Designing a nanobody against a RelE/ParE family toxin

The target is a RelE/ParE family toxin from a type II toxin-antitoxin system, possibly a single domain of it.

Target sequence: MKVSIHAGQRFLERVIATRNYTCFDVNTAIAYLEKVLEDVVPTSRTAQFALPGFENYKVVYRDNNVITIIPKGDKHV

Starting nanobody: DVQLVESGGGLVQPGGSLRLSCAASESTLSLYTMAWYRQGPGEQRELVAVINTNGIPYYADSVKGRFTISRDNAKNMVYLLMSNLRPEDTAVYYCNRHQGGPWGQGTQVTVSS

In silico complex, binder last:
Amino acid sequence: MKVSIHAGQRFLERVIATRNYTCFDVNTAIAYLEKVLEDVVPTSRTAQFALPGFENYKVVYRDNNVITIIPKGDKHV
Amino acid sequence: DVQLVESGGGLVQPGGSLRLSCAASESTLSLYTMAWYRQGPGEQRELVAVINTNGIPYYADSVKGRFTISRDNAKNMVYLLMSNLRPEDTAVYYCNRHQGGPWGQGTQVTVSS
Repeated sequence: MKVSIHAGQRFLERVIATRNYTCFDVNTAIAYLEKVLEDVVPTSRTAQFALPGFENYKVVYRDNNVITIIPKGDKHV
Repeated sequence: DVQLVESGGGLVQPGGSLRLSCAASESTLSLYTMAWYRQGPGEQRELVAVINTNGIPYYADSVKGRFTISRDNAKNMVYLLMSNLRPEDTAVYYCNRHQGGPWGQGTQVTVSS
């Protein structure tokens, strides 16, 4: 699956918890997430599922794309 | 209550190597994403490396290729192997659960120019 730029930014901001990042850091985050998710097979065209190895976060997925990363229990509609 | 104890710091010349260790006495570290942080004089604490529960590491750009984070779940340990050290790596190094609880005392790393 492909990881969006937005998901890479949210990973840095929410999971790594840094605001001091460059476009190079975002590309590194994208590559890292693609590796973390390489064996994940979503069961539908749209899904939310746990980010492997990061117990407090989940992935928002649509049509072979990781759209964003959100905290578990986020109720923002 | 989890206490994390960092060790392995010291004084080293530029280009040298150190291995930092992180131990917990009463908690199973394998259940957690673990991280190393550092804080230089007059600076804010910054992330150095993360290792998730599946053992996949993430590195800050400033240390990528020089530092290696690892975990030994059987020994309940997390490590940071630092190679090719530079004066700008001088800091107090802390381990913690990623976005986790209270900080330990840390271990001082000093790289003399």

The site combines a helical surface, including target F11, V15, I16, Y32 and V36, with a loop carrying P52, G53 and F54. It also includes the target's acidic D25, E38 and D39. The nanobody meets it with all three binding loops (CDR1 to CDR3) and some framework residues. Numbering is sequential along each chain and follows no antibody scheme.

All structures and binding effects here are computed predictions, with no experimental measurements behind them. Each trial starts from the best design so far and is compared with it.

Q: What do N52D, N54T and P57T do together in CDR2?

A: The modelled interface deteriorates. Binder N52 originally hydrogen-bonds to the backbone of target P52 and rests against G53 and F54, while binder N54 and P57 only graze the toxin. The variant has no reliable placement, and no single replacement can be blamed.

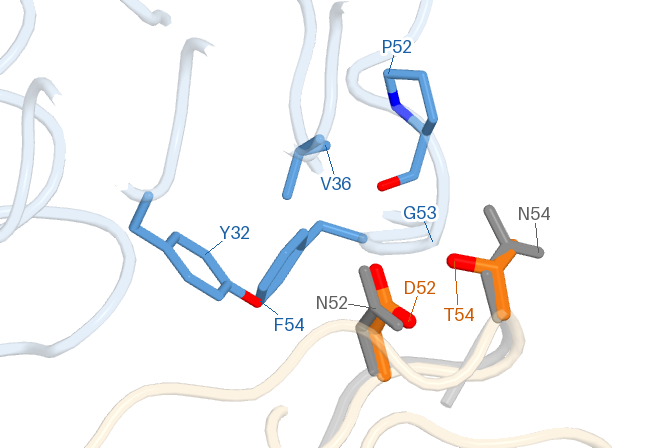
N52D and N54T overlaid on the earlier pose near target P52, G53 and F54, with old side chains gray, new ones orange and target residues blue. Only one of the repeated predictions is pictured each time, with dashes for its possible hydrogen bonds; only those that persist from model to model count as bonds in the text.

Q: How does Y32R in the binder's CDR1 fare?

A: Predicted affinity is essentially unchanged, and the starting design stays. Tyrosine and arginine both merely brush target E55, so the added positive charge finds no steady partner.

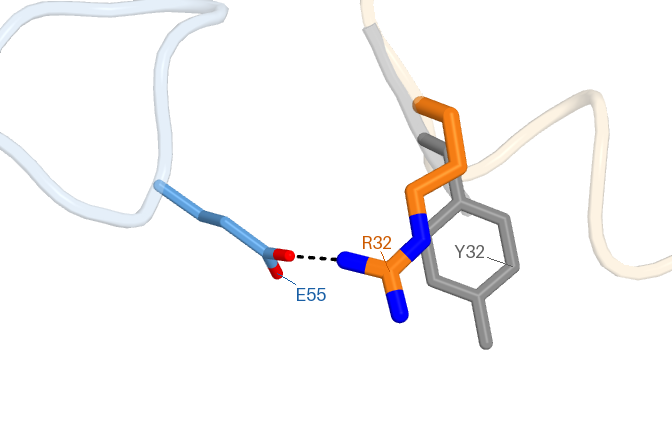
Binder Y32R beside target E55.

Q: What about N54R in CDR2 with H98F and G100S in CDR3?

A: The combination underperforms in silico. Binder H98 contacts target V15 and I16 and hydrogen-bonds to the V15 backbone, whereas binder N54 and G100 make little or no contact. Phenylalanine's side chain cannot form such a bond, which may matter, but the replacements are not tested separately and the new pose is uncertain.

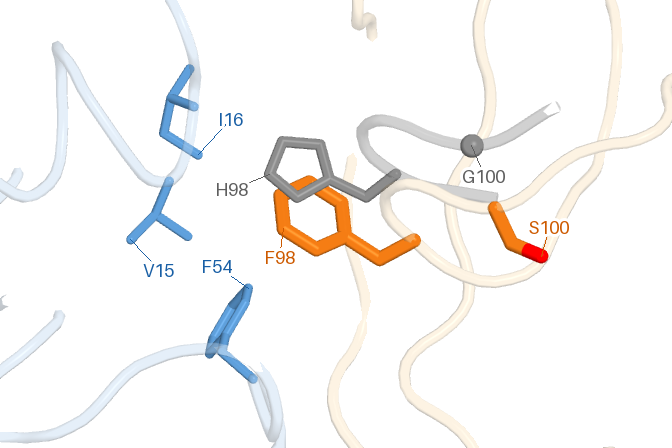
H98F and G100S with target V15, I16 and F54.

Q: What happens with T53Y in CDR2?

A: The predicted effect is negative. Binder T53 shares a backbone-to-backbone hydrogen bond with target G53. A bulky ring might disturb that close approach, though no dependable pose emerges to confirm it.

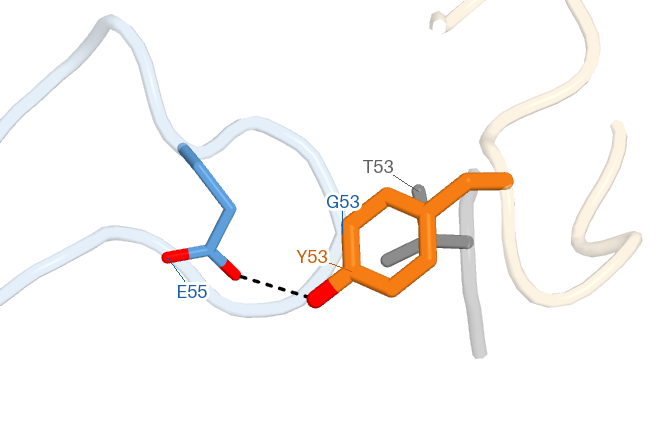
T53Y near target G53 and E55.

Q: How does I56W in CDR2 compare?

A: Predicted affinity increases greatly, and the replacement is carried forward. Isoleucine touches target Y32 and V36, while tryptophan lies against F11, Y32 and F54, suggesting that its broad ring suits this aromatic patch.

Other contacts rearrange. Binder N52 gains a hydrogen bond to target Y32, and binder Y58 trades target F11 and Y32 for L12. Binder K64 swaps a hydrogen bond with target T28 for a salt bridge with D25.

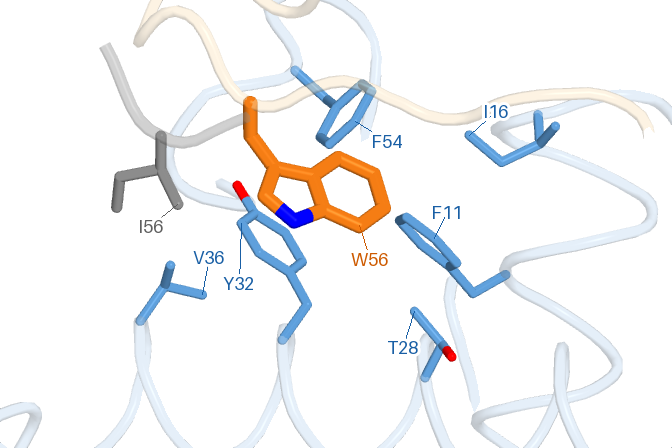
I56W among target F11, Y32, V36 and F54.

Q: What follows from N52H, N54K and W56L in CDR2?

A: The modelled interface improves, and all three are kept. The pose shifts. Binder H52 retains asparagine's contacts with target G53 and F54, adds V36, and hydrogen-bonds to the P52 backbone instead of Y32. Where binder N54 hardly reached the toxin, K54 forms salt bridges with target E38 and D39 and a hydrogen bond to the K35 backbone.

Binder L56 gives up target F11 and F54, sits against Y32, K35 and V36, and bonds to Y32 through its own backbone. Binder V50 now meets target F54, and binder Y58 regains target F11 and Y32, although binder T53 and H98 lose hydrogen bonds. The charge pairing plausibly helps, but this gain belongs to the set.

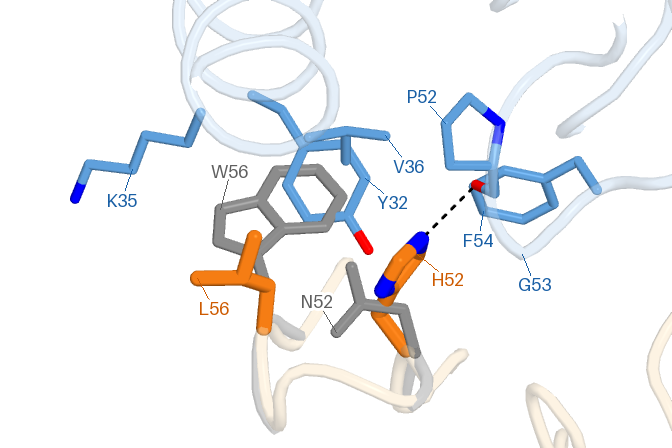
N52H and W56L near target Y32, V36, P52 and F54, with the old binder overlaid on the new pose.

Q: What does T33H do in CDR1?

A: Predicted affinity decreases sharply. Binder T33 hydrogen-bonds to the backbone of target G53 and nestles against F54. The variant cannot be placed with confidence, perhaps because histidine is too large for this spot.

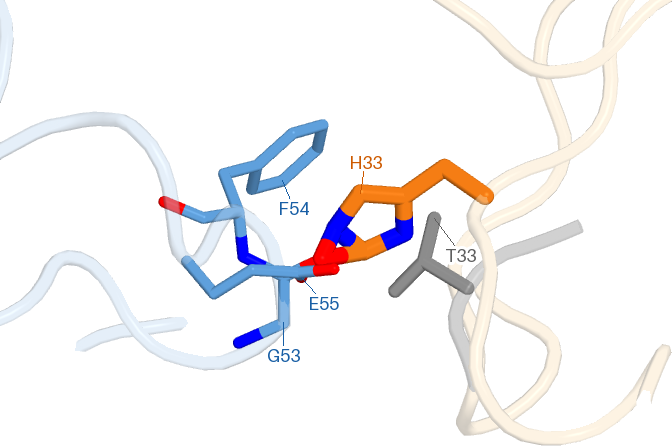
T33H beside target G53, F54 and E55.

Q: What is the effect of K54T in CDR2?

A: The predicted effect is strongly negative. Short, neutral threonine makes no lasting contact, giving up lysine's bonds to target K35, E38 and D39. Binder L56 also loses target V36, binder Y58 loses target L12, and the binder's K64 salt bridge disappears. This single replacement suggests that lysine's reach and charge matter in this pose.

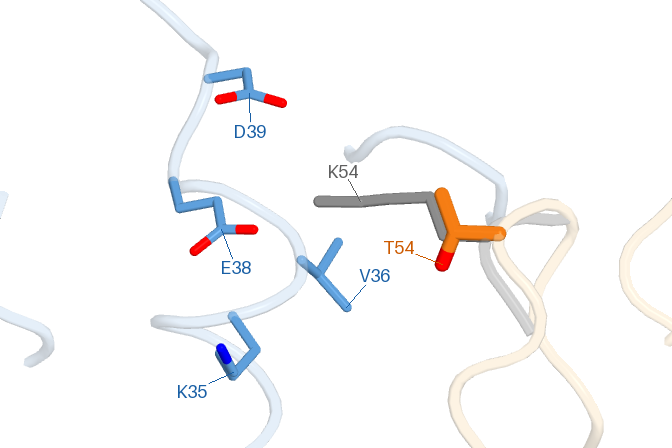
K54T with target K35, E38 and D39.

Q: How do H52Y, K54Q and L56Y perform together in CDR2?

A: They underperform by a wide margin in silico, leaving no trustworthy pose. Glutamine removes the charge facing target E38 and D39, while the tyrosines add bulk where the binder meets target V36 and its neighbours. Either change could contribute.

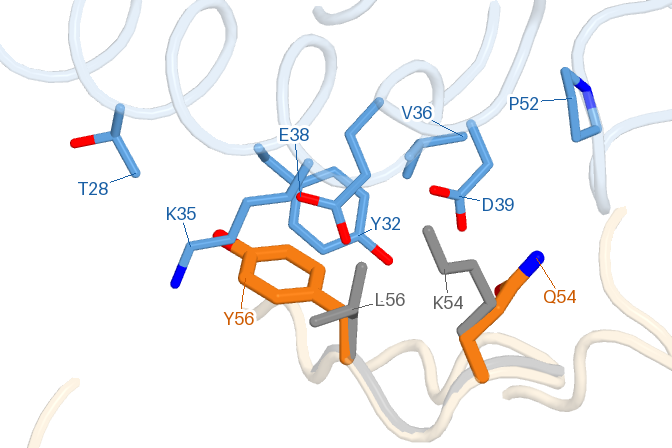
L56Y and K54Q overlaid on the earlier pose near target Y32, K35, E38 and D39.

Q: What about V50T in CDR2?

A: Predicted affinity decreases. Valine rests on target F54, whereas threonine only skims target Y32. Binder L56 also loses its hold on target Y32, and binder Y58 loses target L12. The two side chains are similar in size, so the polar hydroxyl is the likely problem.

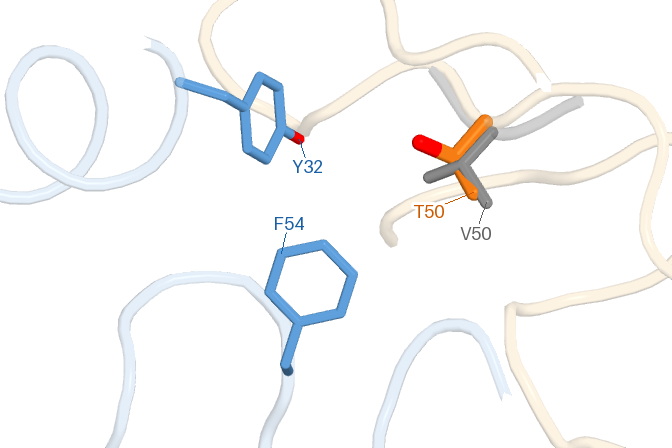
V50T near target Y32 and F54.

Q: How does Y58E in CDR2 fare?

A: The modelled interface deteriorates severely. Binder Y58 lies against target F11, L12, I16 and Y32. A carboxylate probably suits that hydrophobic surface poorly, though the variant's own contacts are unresolved.

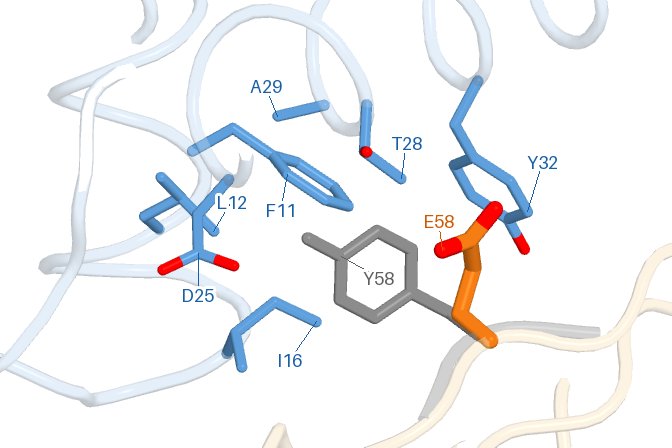
Y58E overlaid on the earlier pose among target F11, L12, I16 and Y32.

Q: And Y58S at the same position?

A: The predicted effect is again strongly negative, with no reliable pose. Serine is uncharged but too small to cover the same patch. Together, the two trials suggest that losing the ring is costly regardless of charge.

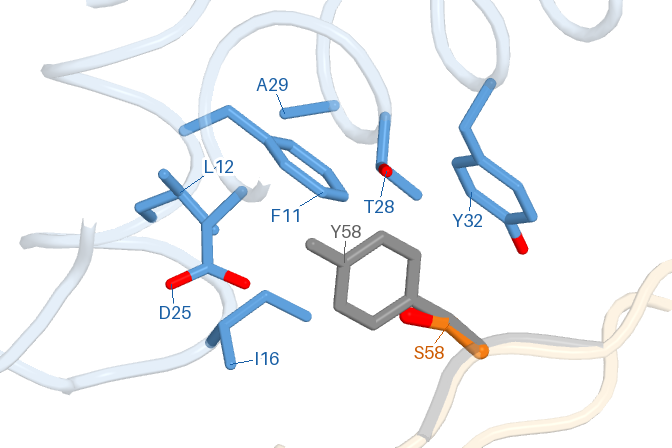
Y58S overlaid on the earlier pose among target F11, L12, I16 and Y32.

Q: What does Q99H do in CDR3?

A: It underperforms in silico. Glutamine hydrogen-bonds to target Y57 and the backbones of R14 and V15. Histidine keeps the Y57 bond and engages target N56, but drops both backbone bonds, apparently a poor exchange. Binder L47, Y58 and K64 lose contacts too.

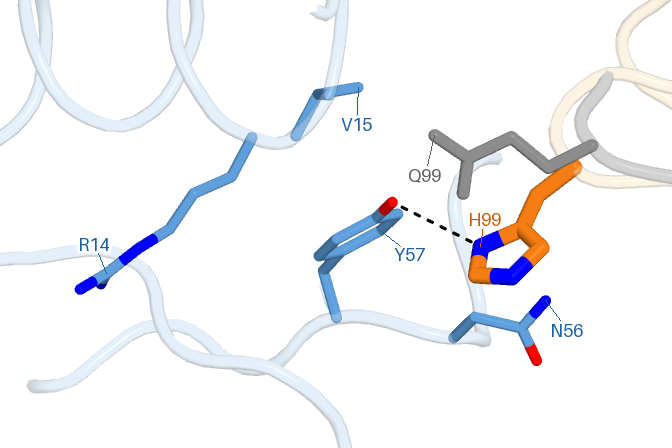
Q99H with target R14, V15, N56 and Y57.

Q: What happens with P57Y in CDR2?

A: Predicted affinity decreases steeply, and the binder's placement becomes uncertain. Proline only grazes target Y32, so contacts do not explain the loss. Its rigid ring may help position binder L56 and Y58.

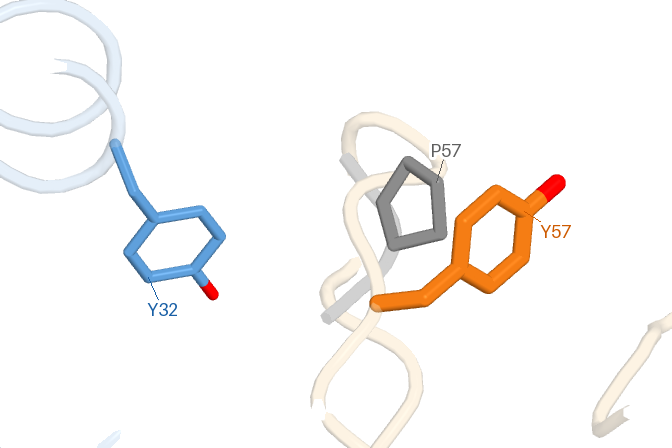
P57Y beside target Y32.

Q: How does T33Q in CDR1 compare?

A: The modelled interface deteriorates greatly. No convincing arrangement replaces threonine's fit against target G53 and F54. Like histidine, glutamine can hydrogen-bond but is larger than threonine, which suggests that space is limited.

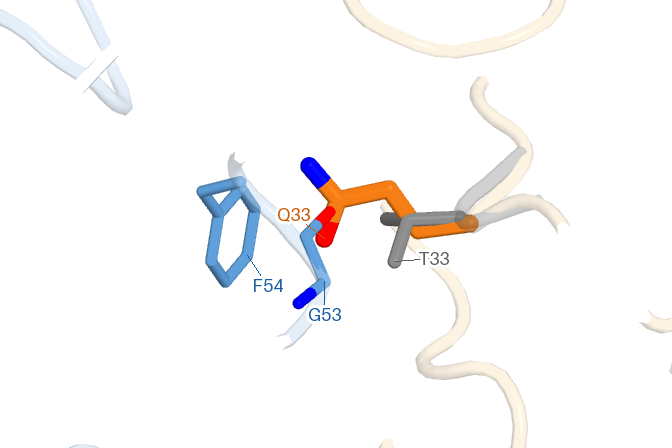
T33Q overlaid on the earlier pose near target G53 and F54.

Q: What is the effect of S30R in CDR1?

A: The predicted effect is neutral, and the replacement is not kept. Neither serine nor arginine makes sustained contact with the toxin.

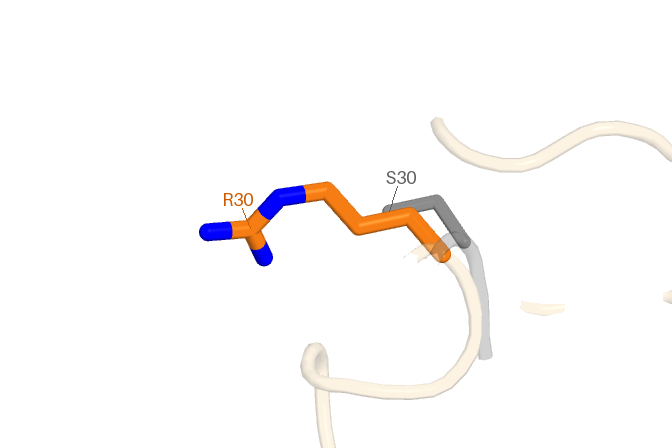
S30R, with no target residue close enough to draw.

Q: What does V50L do in CDR2?

A: It outperforms the best design so far in silico and is kept. Leucine contacts target F54 as valine does, while binder Y58 loses target L12. The contacts alone do not explain the gain, but a larger hydrophobic side chain may fill the space better, consistent with polar threonine's poorer result.

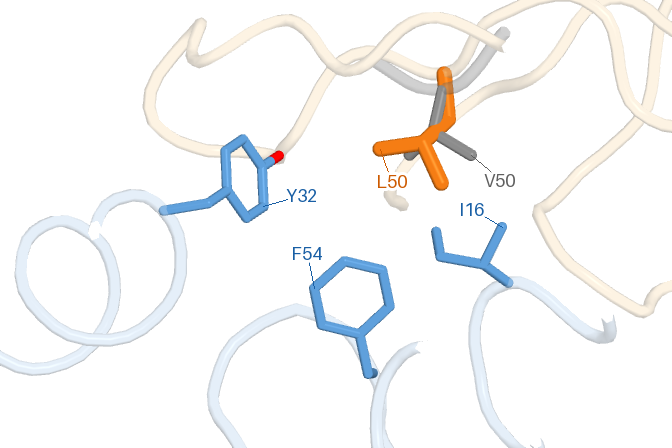
V50L with target I16, Y32 and F54.

The best design overall carries V50L, N52H, N54K and I56L relative to the start. It far outperforms the starting nanobody in silico, and its interface is confidently predicted.

Final sequence: DVQLVESGGGLVQPGGSLRLSCAASESTLSLYTMAWYRQGPGEQRELVALIHTKGLPYYADSVKGRFTISRDNAKNMVYLLMSNLRPEDTAVYYCNRHQGGPWGQGTQVTVSS

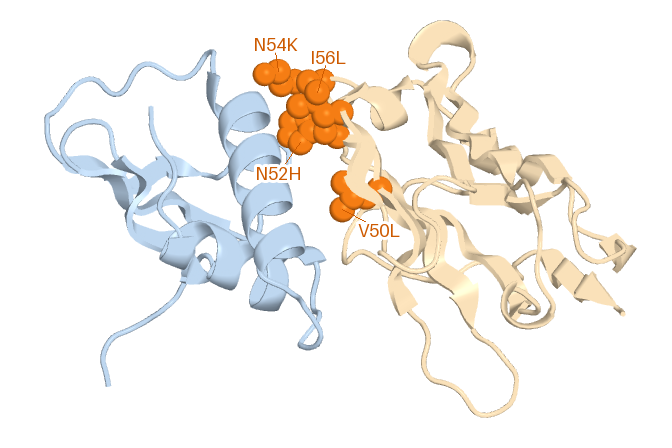
The final complex, with the target pale blue, the binder pale orange and side chains that differ from the start as orange spheres.

For this target, the predictions favor a hydrophobic CDR2 surface supported by well-placed polar groups. On the binder, that means leucine at 50 against target F54, tyrosine at 58 over target F11, I16 and Y32, and a hydrophobic residue at 56 against target Y32. Tryptophan at 56 helps on its own, while leucine serves alongside binder H52 and K54. That histidine meets the target's P52 to F54 loop, and the lysine reaches target E38 and D39.

The predictions also favor keeping the binder's small T33 and its CDR3 residues H98 and Q99, which all hydrogen-bond to the target backbone, although H98 is never tested alone. They argue against larger side chains at binder 33, tyrosine at 53 or 57, a polar residue at 50, and losing either the lysine at 54 or the aromatic ring at 58.